Engineer: The target is a bacterial DUF86 domain-containing protein, with this sequence: MMFLSRLNMSKSPINYIRHIGEEVDFIISAMSGKTFQNLTDDLVLQKAIVRSLEIIGEATKRVDDSFRKKYPLVYWREMAGTRDRLIHDYFDIDYQVVWDIIQNDIPVLKEQVNLILKDEIGK

The starting minibinder is: DGERDKLEFQIELLLARMARSWVERSGSVDPDNPAGQLAKATPRALDRAGDDPLRTYREIFGALERAAEAHPDDPTLRRLRDQAAELIDELARL

This is the structural model for those sequences.
């Protein structure tokens, strides 16, 4: 919606990428030095991490397809589906999958967010 | 239902990781490069999985497995391949 996009500057792809980066930074910081057991034993940590993953997913859904195609190695689909696919079952969250995402995907997403912001701001 | 949906999510994540890992080992993110094209095609193929997820996963996995043969000793690609194959087989039993 071109008209709505002009009326709401917070909906630009760059603003969503910044929000994703903020949540990625939070996850990295909160999980620094933590083990899988620390995650499964700490309900407050679990809720904070899950909330950040939900925010990442919501922001990712709002990044339009043409922008996603510029950065094809970002896990757009998986990040967008995290809430609907990972927590589908009444908050029955598979924390092994959450842990896998934190260990294998979050560091990659941080690098890609940094690259995107450098590319887009330098224009 | 919930069990199937979680399994499908895990398979899709592993397939995406395989595609990315292959592009990284191949040294190119160029959209005109075959590795880049495979990496880009995987998310779109997964978006269409809703009709027949198992068939779609097998098709994507087969292509990624063949691409991974260029790096037969790569432990990351081997691990992802083995994990994806196991979960796809598990889905087939549901």
């Amino acid at each position: 919606m071109m008209f709505l996009s002009r009326l709401n500057m917070s909906k630009s792809p760059i603003n969503y990428i910044r929000h994703i980066g903020e949540e990625v930074d939070f996850i990295i910081s909160a999980m620094s030095g933590k083990t899988f057991q620390n995650l499964t034993d700490d309900l407050v940590l679990q809720k904070a991490i899950v909330r950040s993953l939900e925010i990442i997913g919501e922001a990712t859904k709002r990044v339009d397809d043409s922008f996603r195609k510029k950065y094809p190695l970002v896990y757009w689909r998986e990040m967008a589906g995290t809430r609907d696919r990972l927590i589908h079952d009444y908050f029955d969250i598979d924390y092994q999958v959450v842990w896998d995402i934190i260990q294998n995907d979050i560091p990659v997403l941080k690098e890609q967010v940094n690259l995107i912001l450098k590319d887009e701001i330098g224009k | 239902d919930g069990e199937r949906d979680k399994l499908e999510f895990q398979i899709e994540l592993l397939l995406a990781r395989m595609a990315r890992s292959w592009v990284e080992r191949s040294g190119s993110v160029d959209p005109d490069n075959p590795a880049g094209q495979l990496a880009k095609a995987t998310p779109r193929a997964l978006d269409r999985a809703g009709d027949d997820p198992l068939r779609t996963y097998r098709e994507i996995f087969g292509a990624l497995e063949r691409a991974a043969e260029a790096h037969p000793d790569d432990p990351t690609l081997r691990r992802l391949r083995d994990q994806a194959a196991e979960l796809i087989d598990e889905l087939a039993r549901l």

Analyst: All the structures and binding changes we discuss are predictions, not measurements.

Engineer: The first round puts F9→W and L13→V into the binder's first helix. How does that compare with the starting design, our reference?

Analyst: Predicted affinity is far lower. In the reference, binder F9 lies against target E78, T82, R85, L86, V97 and I101, and binder L13 shares E78 and I101. The variant has no reliable bound structure. A larger ring may crowd this patch while the shorter valine leaves a gap, but the two effects can't be separated.

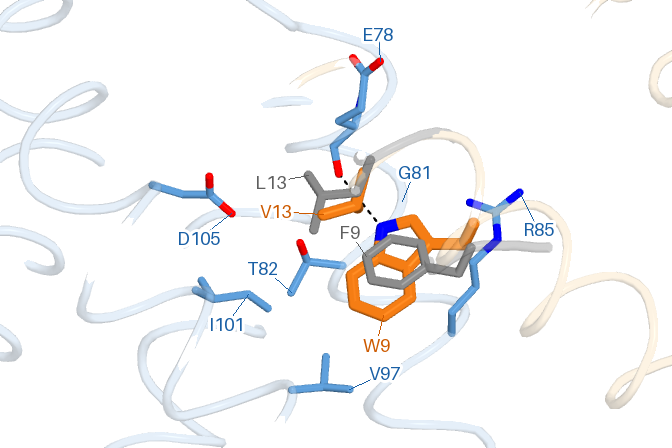
F9→W and L13→V are shown near target E78, T82, R85, V97 and I101, with old side chains gray, new ones orange and target residues blue. The close-ups each come from a single predicted structure, whose polar contacts are dashed; the text counts only contacts that most of the models share.

Engineer: What about A16→L alone, further along that helix?

Analyst: It gives much lower predicted affinity. Binder A16 only grazes target Y75 and E78, and with leucine the binder can't be placed with confidence. Light contact need not mean spare room: the space probably suits a methyl group and little more.

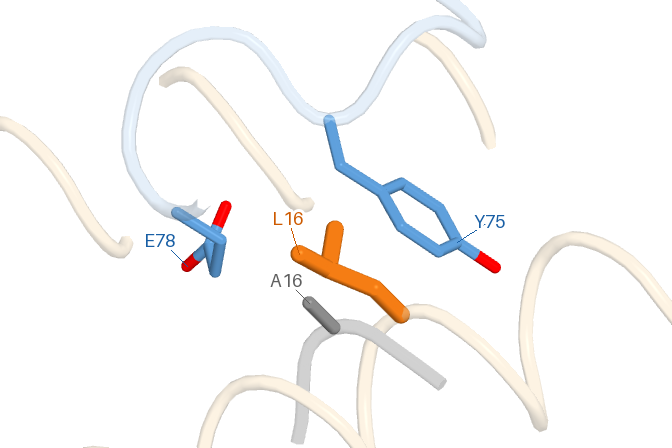
A16→L is shown beside target Y75 and E78.

Engineer: Next come D5→N and K6→Q, near the start of helix 1.

Analyst: Predicted affinity falls sharply. Binder D5 forms a salt bridge with target R85, and binder K6 with target D92. Amides can hydrogen-bond but carry no charge, so losing that attraction is a plausible cause, though there is no dependable complex to inspect.

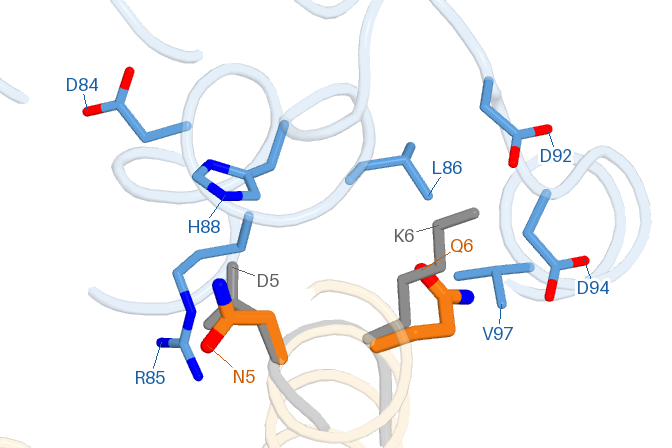
D5→N and K6→Q are overlaid on the reference pose near target R85, D92 and D94.

Engineer: What happens with G2→R in helix 1 and V29→T in the loop after it?

Analyst: Predicted affinity is higher, and this becomes the reference. Binder G2 has no stable contact, whereas R2 reaches target H88 and D89 and pairs its charge with D89. Binder T29 gives up valine's contact with target L73. Binder R20 also loses its hydrogen bond to that residue's backbone, and binder L46 its packing against target R77. The new salt bridge may outweigh these losses, although neither mutation is tested alone.

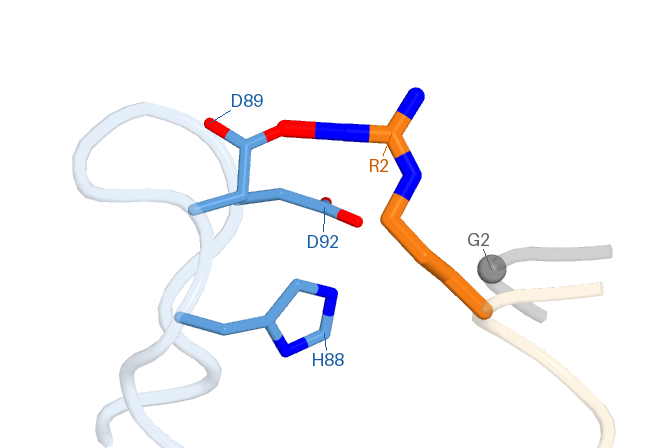
G2→R is shown with target H88, D89 and D92.

Engineer: On that background, how do E12→R in helix 1 and A68→V in helix 3 fare?

Analyst: Predicted affinity is essentially unchanged, so the reference stays. Binder E12 bridges to target R77 and R85 but sits near the negative E78. Arginine reverses the arrangement, pairing with E78 while facing the positive R77, so the trade may roughly balance. Binder F9 and R20 lose some packing, and binder D47 gains a backbone hydrogen bond with target R77 but nears the like charge of E78. Binder position 68 stays out of contact.

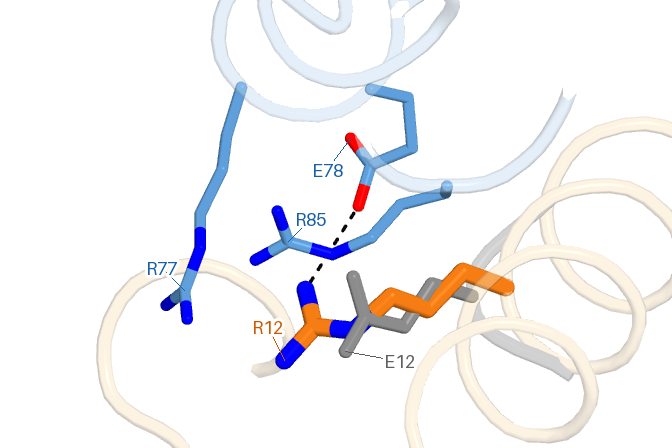
E12→R is shown among target R77, E78 and R85.

Engineer: And E12→Y with V23→M, both in helix 1?

Analyst: That pair has far lower predicted affinity, with no trustworthy binding mode. Tyrosine can't keep binder E12's salt bridges to target R77 and R85, and methionine lengthens a binder side chain already resting on target L73. Lost charge pairing, crowding or both could be responsible.

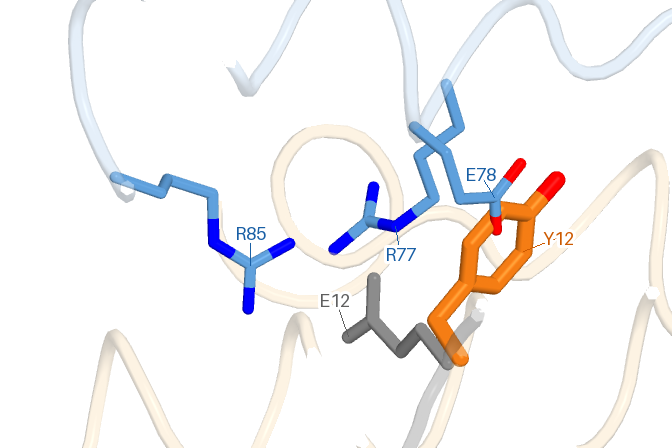
E12→Y is overlaid on the reference pose beside target R77, E78 and R85.

Engineer: The next round combines L13→H in helix 1 with D47→A in helix 2.

Analyst: The result is a large drop in predicted affinity. Binder L13 normally meets target E78 and I101, while binder D47 lies against target R77 in a salt bridge. The variant's placement is uncertain, but histidine brings polarity to a hydrophobic contact and alanine removes the charge, and either might hurt.

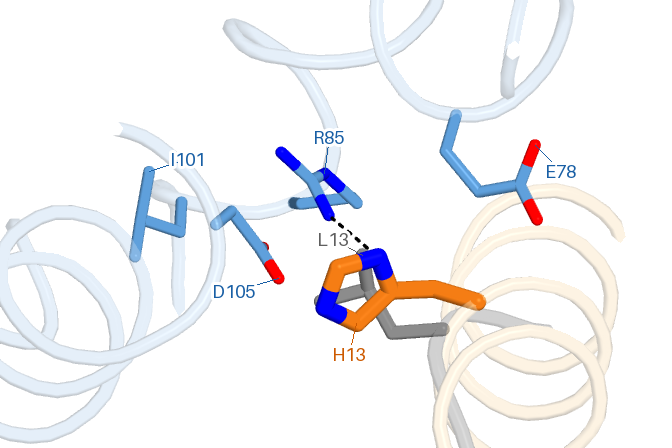
L13→H is shown with target E78, R85, I101 and D105.

Engineer: What does L13→E do together with K40→G in helix 2?

Analyst: Predicted affinity is again far lower, and no clear complex emerges. A glutamate at binder position 13 would face the like charge of target E78 and the nonpolar I101. Binder K40 only brushes target P72, but glycine could loosen its helix. Both explanations are inferences.

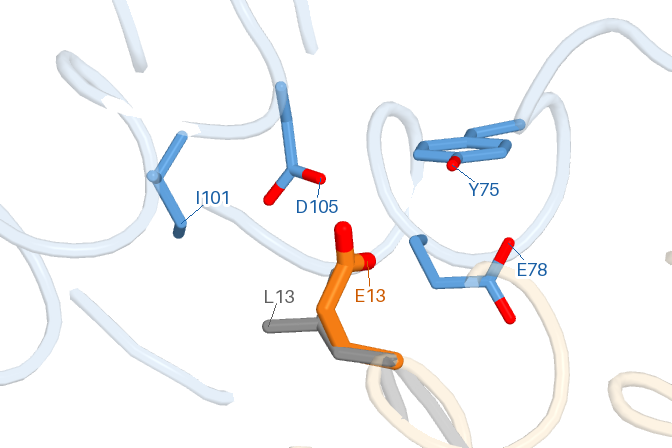
L13→E is overlaid on the reference pose near target Y75, E78, I101 and D105.

Engineer: How about Q10→I in helix 1 and R44→P in helix 2?

Analyst: Predicted affinity ends up far below the reference's. There, binder Q10 touches target V97 and binder R44 touches target K69; the variant's contacts can't be assigned reliably. Proline lacks the backbone hydrogen-bond donor a helix needs, making it a natural suspect, but the isoleucine isn't cleared.

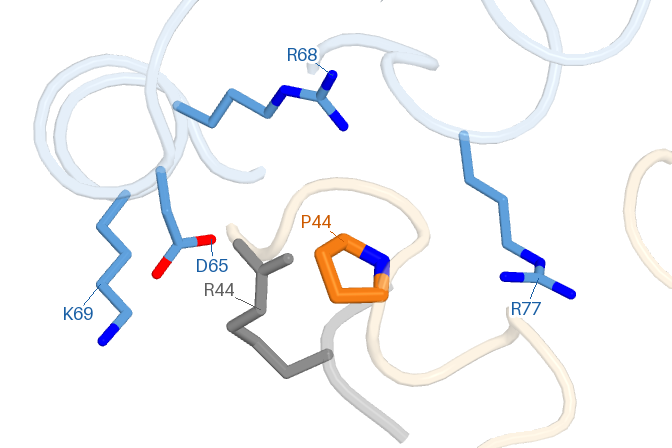
R44→P is overlaid on the reference pose near target D65, R68, K69 and R77.

Engineer: What about R17→M by itself, in helix 1?

Analyst: This mutation lowers predicted affinity greatly. Binder R17 lies along target Y75 and forms salt bridges with target D100 and D105. Methionine keeps a long, flexible chain without the charge, and yields no convincing bound structure. That suggests this acidic patch needs a positive partner.

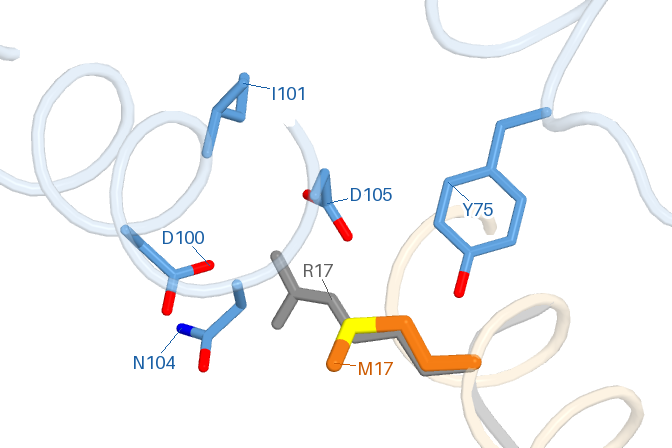
R17→M is overlaid on the reference pose with target Y75, D100 and D105.

Engineer: And L46→Q, in helix 2?

Analyst: Much lower predicted affinity, with the binder's position unresolved. In the reference, binder L46 hydrogen-bonds to target R77 through its backbone, which glutamine could also do, so that contact doesn't explain the loss. Perhaps the nonpolar side chain helps hold this stretch in place.

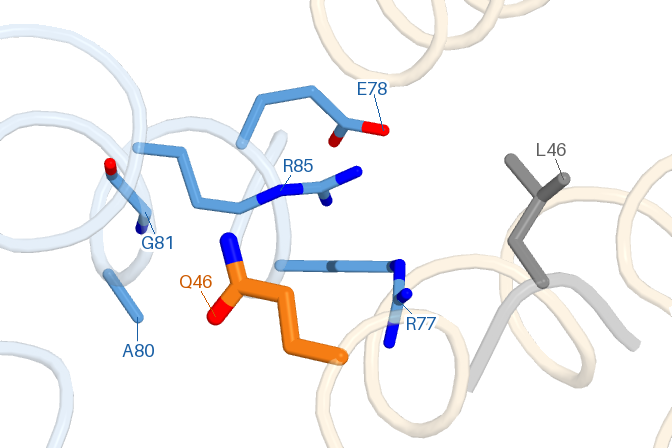
L46→Q is overlaid on the reference pose near target R77, E78 and G81.

Engineer: Back in helix 1, what comes of K6→N and E8→Q?

Analyst: Predicted affinity drops steeply. In this reference, binder K6 only skims target R85 and D94, while binder E8 forms a salt bridge with R85. The variant can't be positioned reliably. As with D5→N and K6→Q, neutral amides seem poor substitutes for charges at this end of the helix.

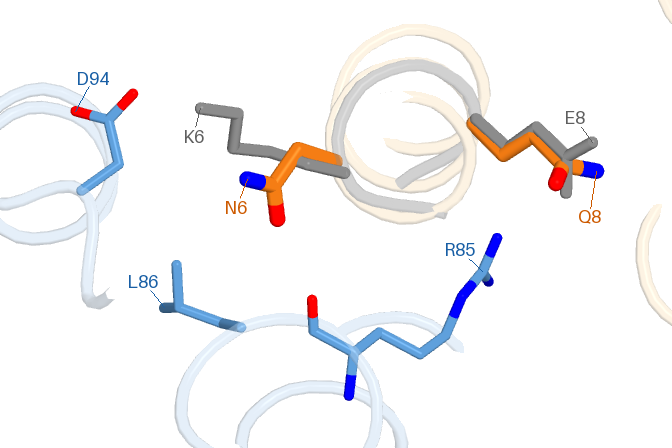
K6→N and E8→Q are overlaid on the reference pose beside target R85, L86 and D94.

Engineer: Suppose E12→Y is paired with A16→F, one helical turn away.

Analyst: Then predicted affinity is far lower, and the bound arrangement is uncertain. Binder E12's charge pairing with target R77 and R85 is no longer possible, and a ring replaces the small binder A16 next to target Y75. Two neighboring aromatics may be too bulky for this surface.

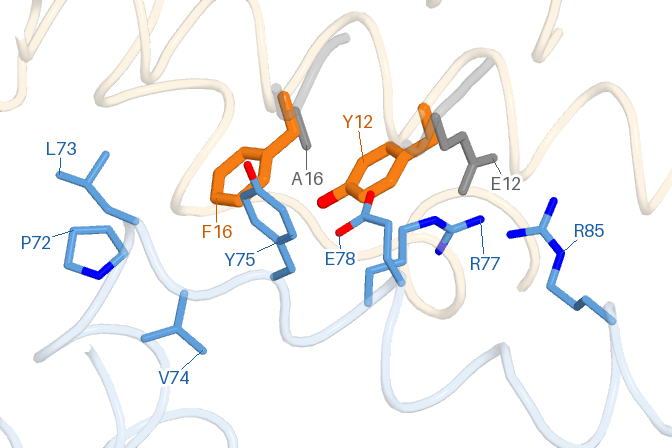
E12→Y and A16→F are overlaid on the reference pose near target Y75, R77, E78 and R85.

Engineer: What does G36→V do, in helix 2?

Analyst: It raises predicted affinity and is carried into the reference. Neither glycine nor valine holds a contact with the target here. Elsewhere, binder P43 and L46 settle against target R77, binder E12 is no longer close to the like-charged target E78, and binder F9 loses contact with target G81 and I101. The benefit looks indirect: replacing a flexible glycine may steady or reposition helix 2.

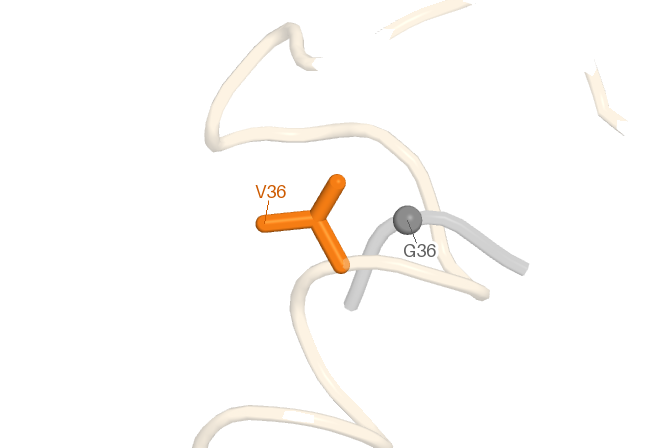
G36→V is shown with no target residue near enough to draw.

Engineer: From there, how do K6→R and L13→F in helix 1 compare?

Analyst: Predicted affinity is lower, despite the added contacts. Binder R6 keeps lysine's packing and salt bridge with target D94 and adds a bridge to D92. Binder F13 keeps target E78 and I101 and also reaches Y75, M79 and D105, while binder R20 gains a bridge to target E111. These gains don't explain the result, though the ring might fit with strain or shield acidic groups from water.

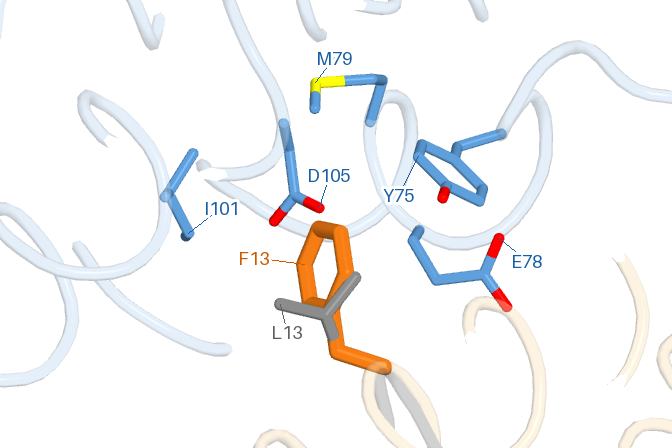
L13→F is shown with target Y75, E78, M79, I101 and D105.

Engineer: Next are A16→F in helix 1 and T29→Y in the loop.

Analyst: Together they leave predicted affinity far lower. Binder F16 extends alanine's contacts with target Y75 and E78 to L73 and V74. Binder Y29 presses on target L73, which threonine only grazes. Binder R2 and F9 gain some packing, but binder R44 comes near the positive target K69. The rings may push the binder into a less favorable position.

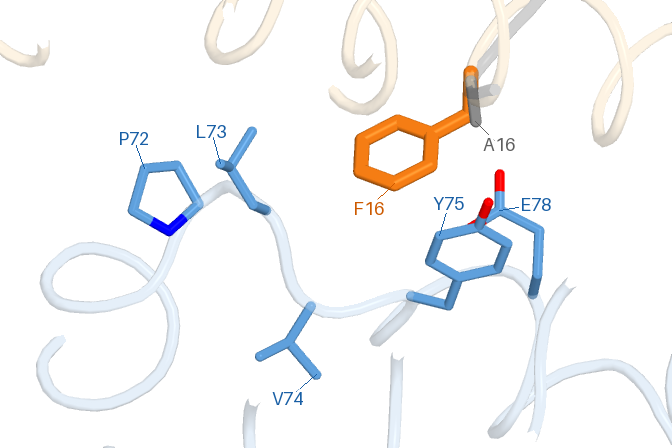
A16→F is shown against target P72, L73, V74, Y75 and E78.

Engineer: What about W22→L in helix 1 with R44→E in helix 2?

Analyst: Predicted affinity is higher, so both join the reference. Neither position has a lasting target contact before or after, so the contacts offer no explanation. Glutamate might suit the nearby target K69 better at long range, or leucine might suit the binder's own fold.

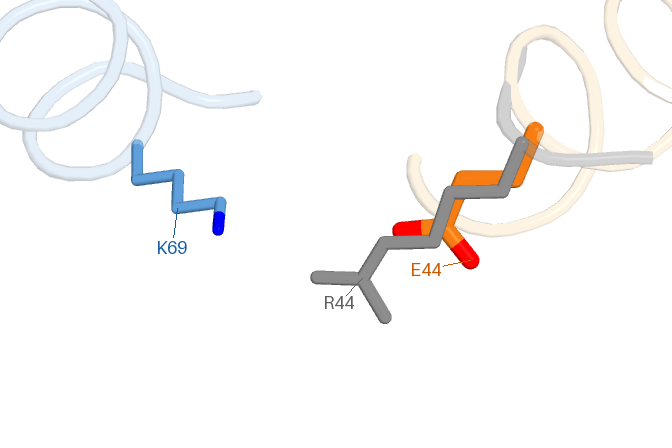
R44→E is shown with target K69.

Engineer: And A16→V in helix 1 with K40→A in helix 2?

Analyst: That variant comes out lower in predicted affinity. Binder V16 meets target Y75 and E78 just as alanine does, while binder A40 retains little of lysine's contact with target P72. Binder K6 gains contact with target V97. The loss may reflect valine's bulk and weaker helix preference, the reduced packing at P72, or both.

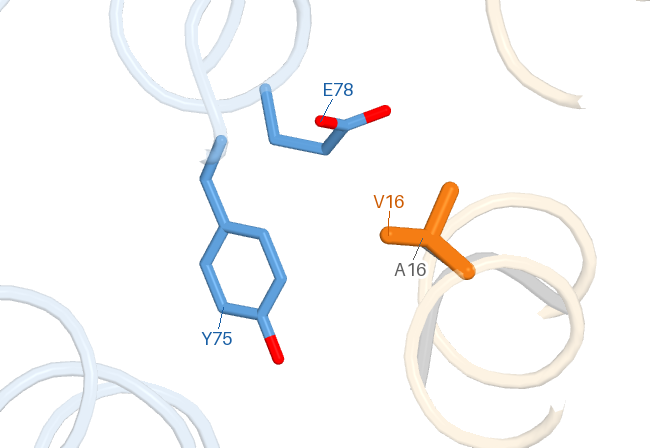
A16→V is shown beside target Y75 and E78.

Engineer: Which design is best overall?

Analyst: The one carrying G2→R, W22→L, V29→T, G36→V and R44→E, whose predicted affinity is far higher than the starting design's. Its sequence is: DRERDKLEFQIELLLARMARSLVERSGSTDPDNPAVQLAKATPEALDRAGDDPLRTYREIFGALERAAEAHPDDPTLRRLRDQAAELIDELARL

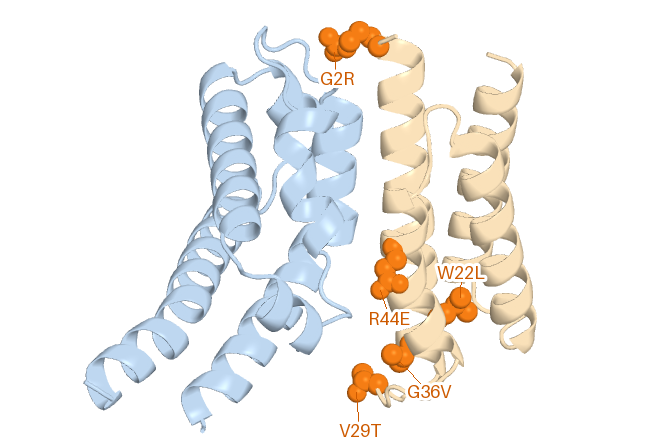
The final complex is shown with the target pale blue, the binder pale orange and side chains that differ from the start as orange spheres.

Engineer: So what does this target want from a binder?

Analyst: The predictions favor a helix with a closely fitted nonpolar center. In the confidently modelled final complex, binder F9 rests on target R85, L86 and V97, binder L13 on target E78 and I101, and binder A16 on target Y75 and E78. Every variant that replaces L13 or enlarges A16 has lower predicted affinity, although only A16→L is tested alone.

Around that center, they favor complementary charges. Binder R2 and K6 pair with target D92 and D94, binder R17 with target D100 and D105, and binder R20 with target E111, with R17 the best supported. Binder E12 meets target R77 and R85, though arginine is tolerated there in one pairing. Binder P43, L46 and D47 gather around target R77, with leucine preferred to glutamine at 46, while binder V23, T29 and K40 cover the target's P72 and L73 loop. Away from the interface, valine is favored over glycine at binder position 36.

The predictions argue against extra bulk in the center, against neutralizing salt bridges and, less directly, against new glycines or prolines in helix 2. Here, a variant can touch more of the target and still have lower predicted affinity.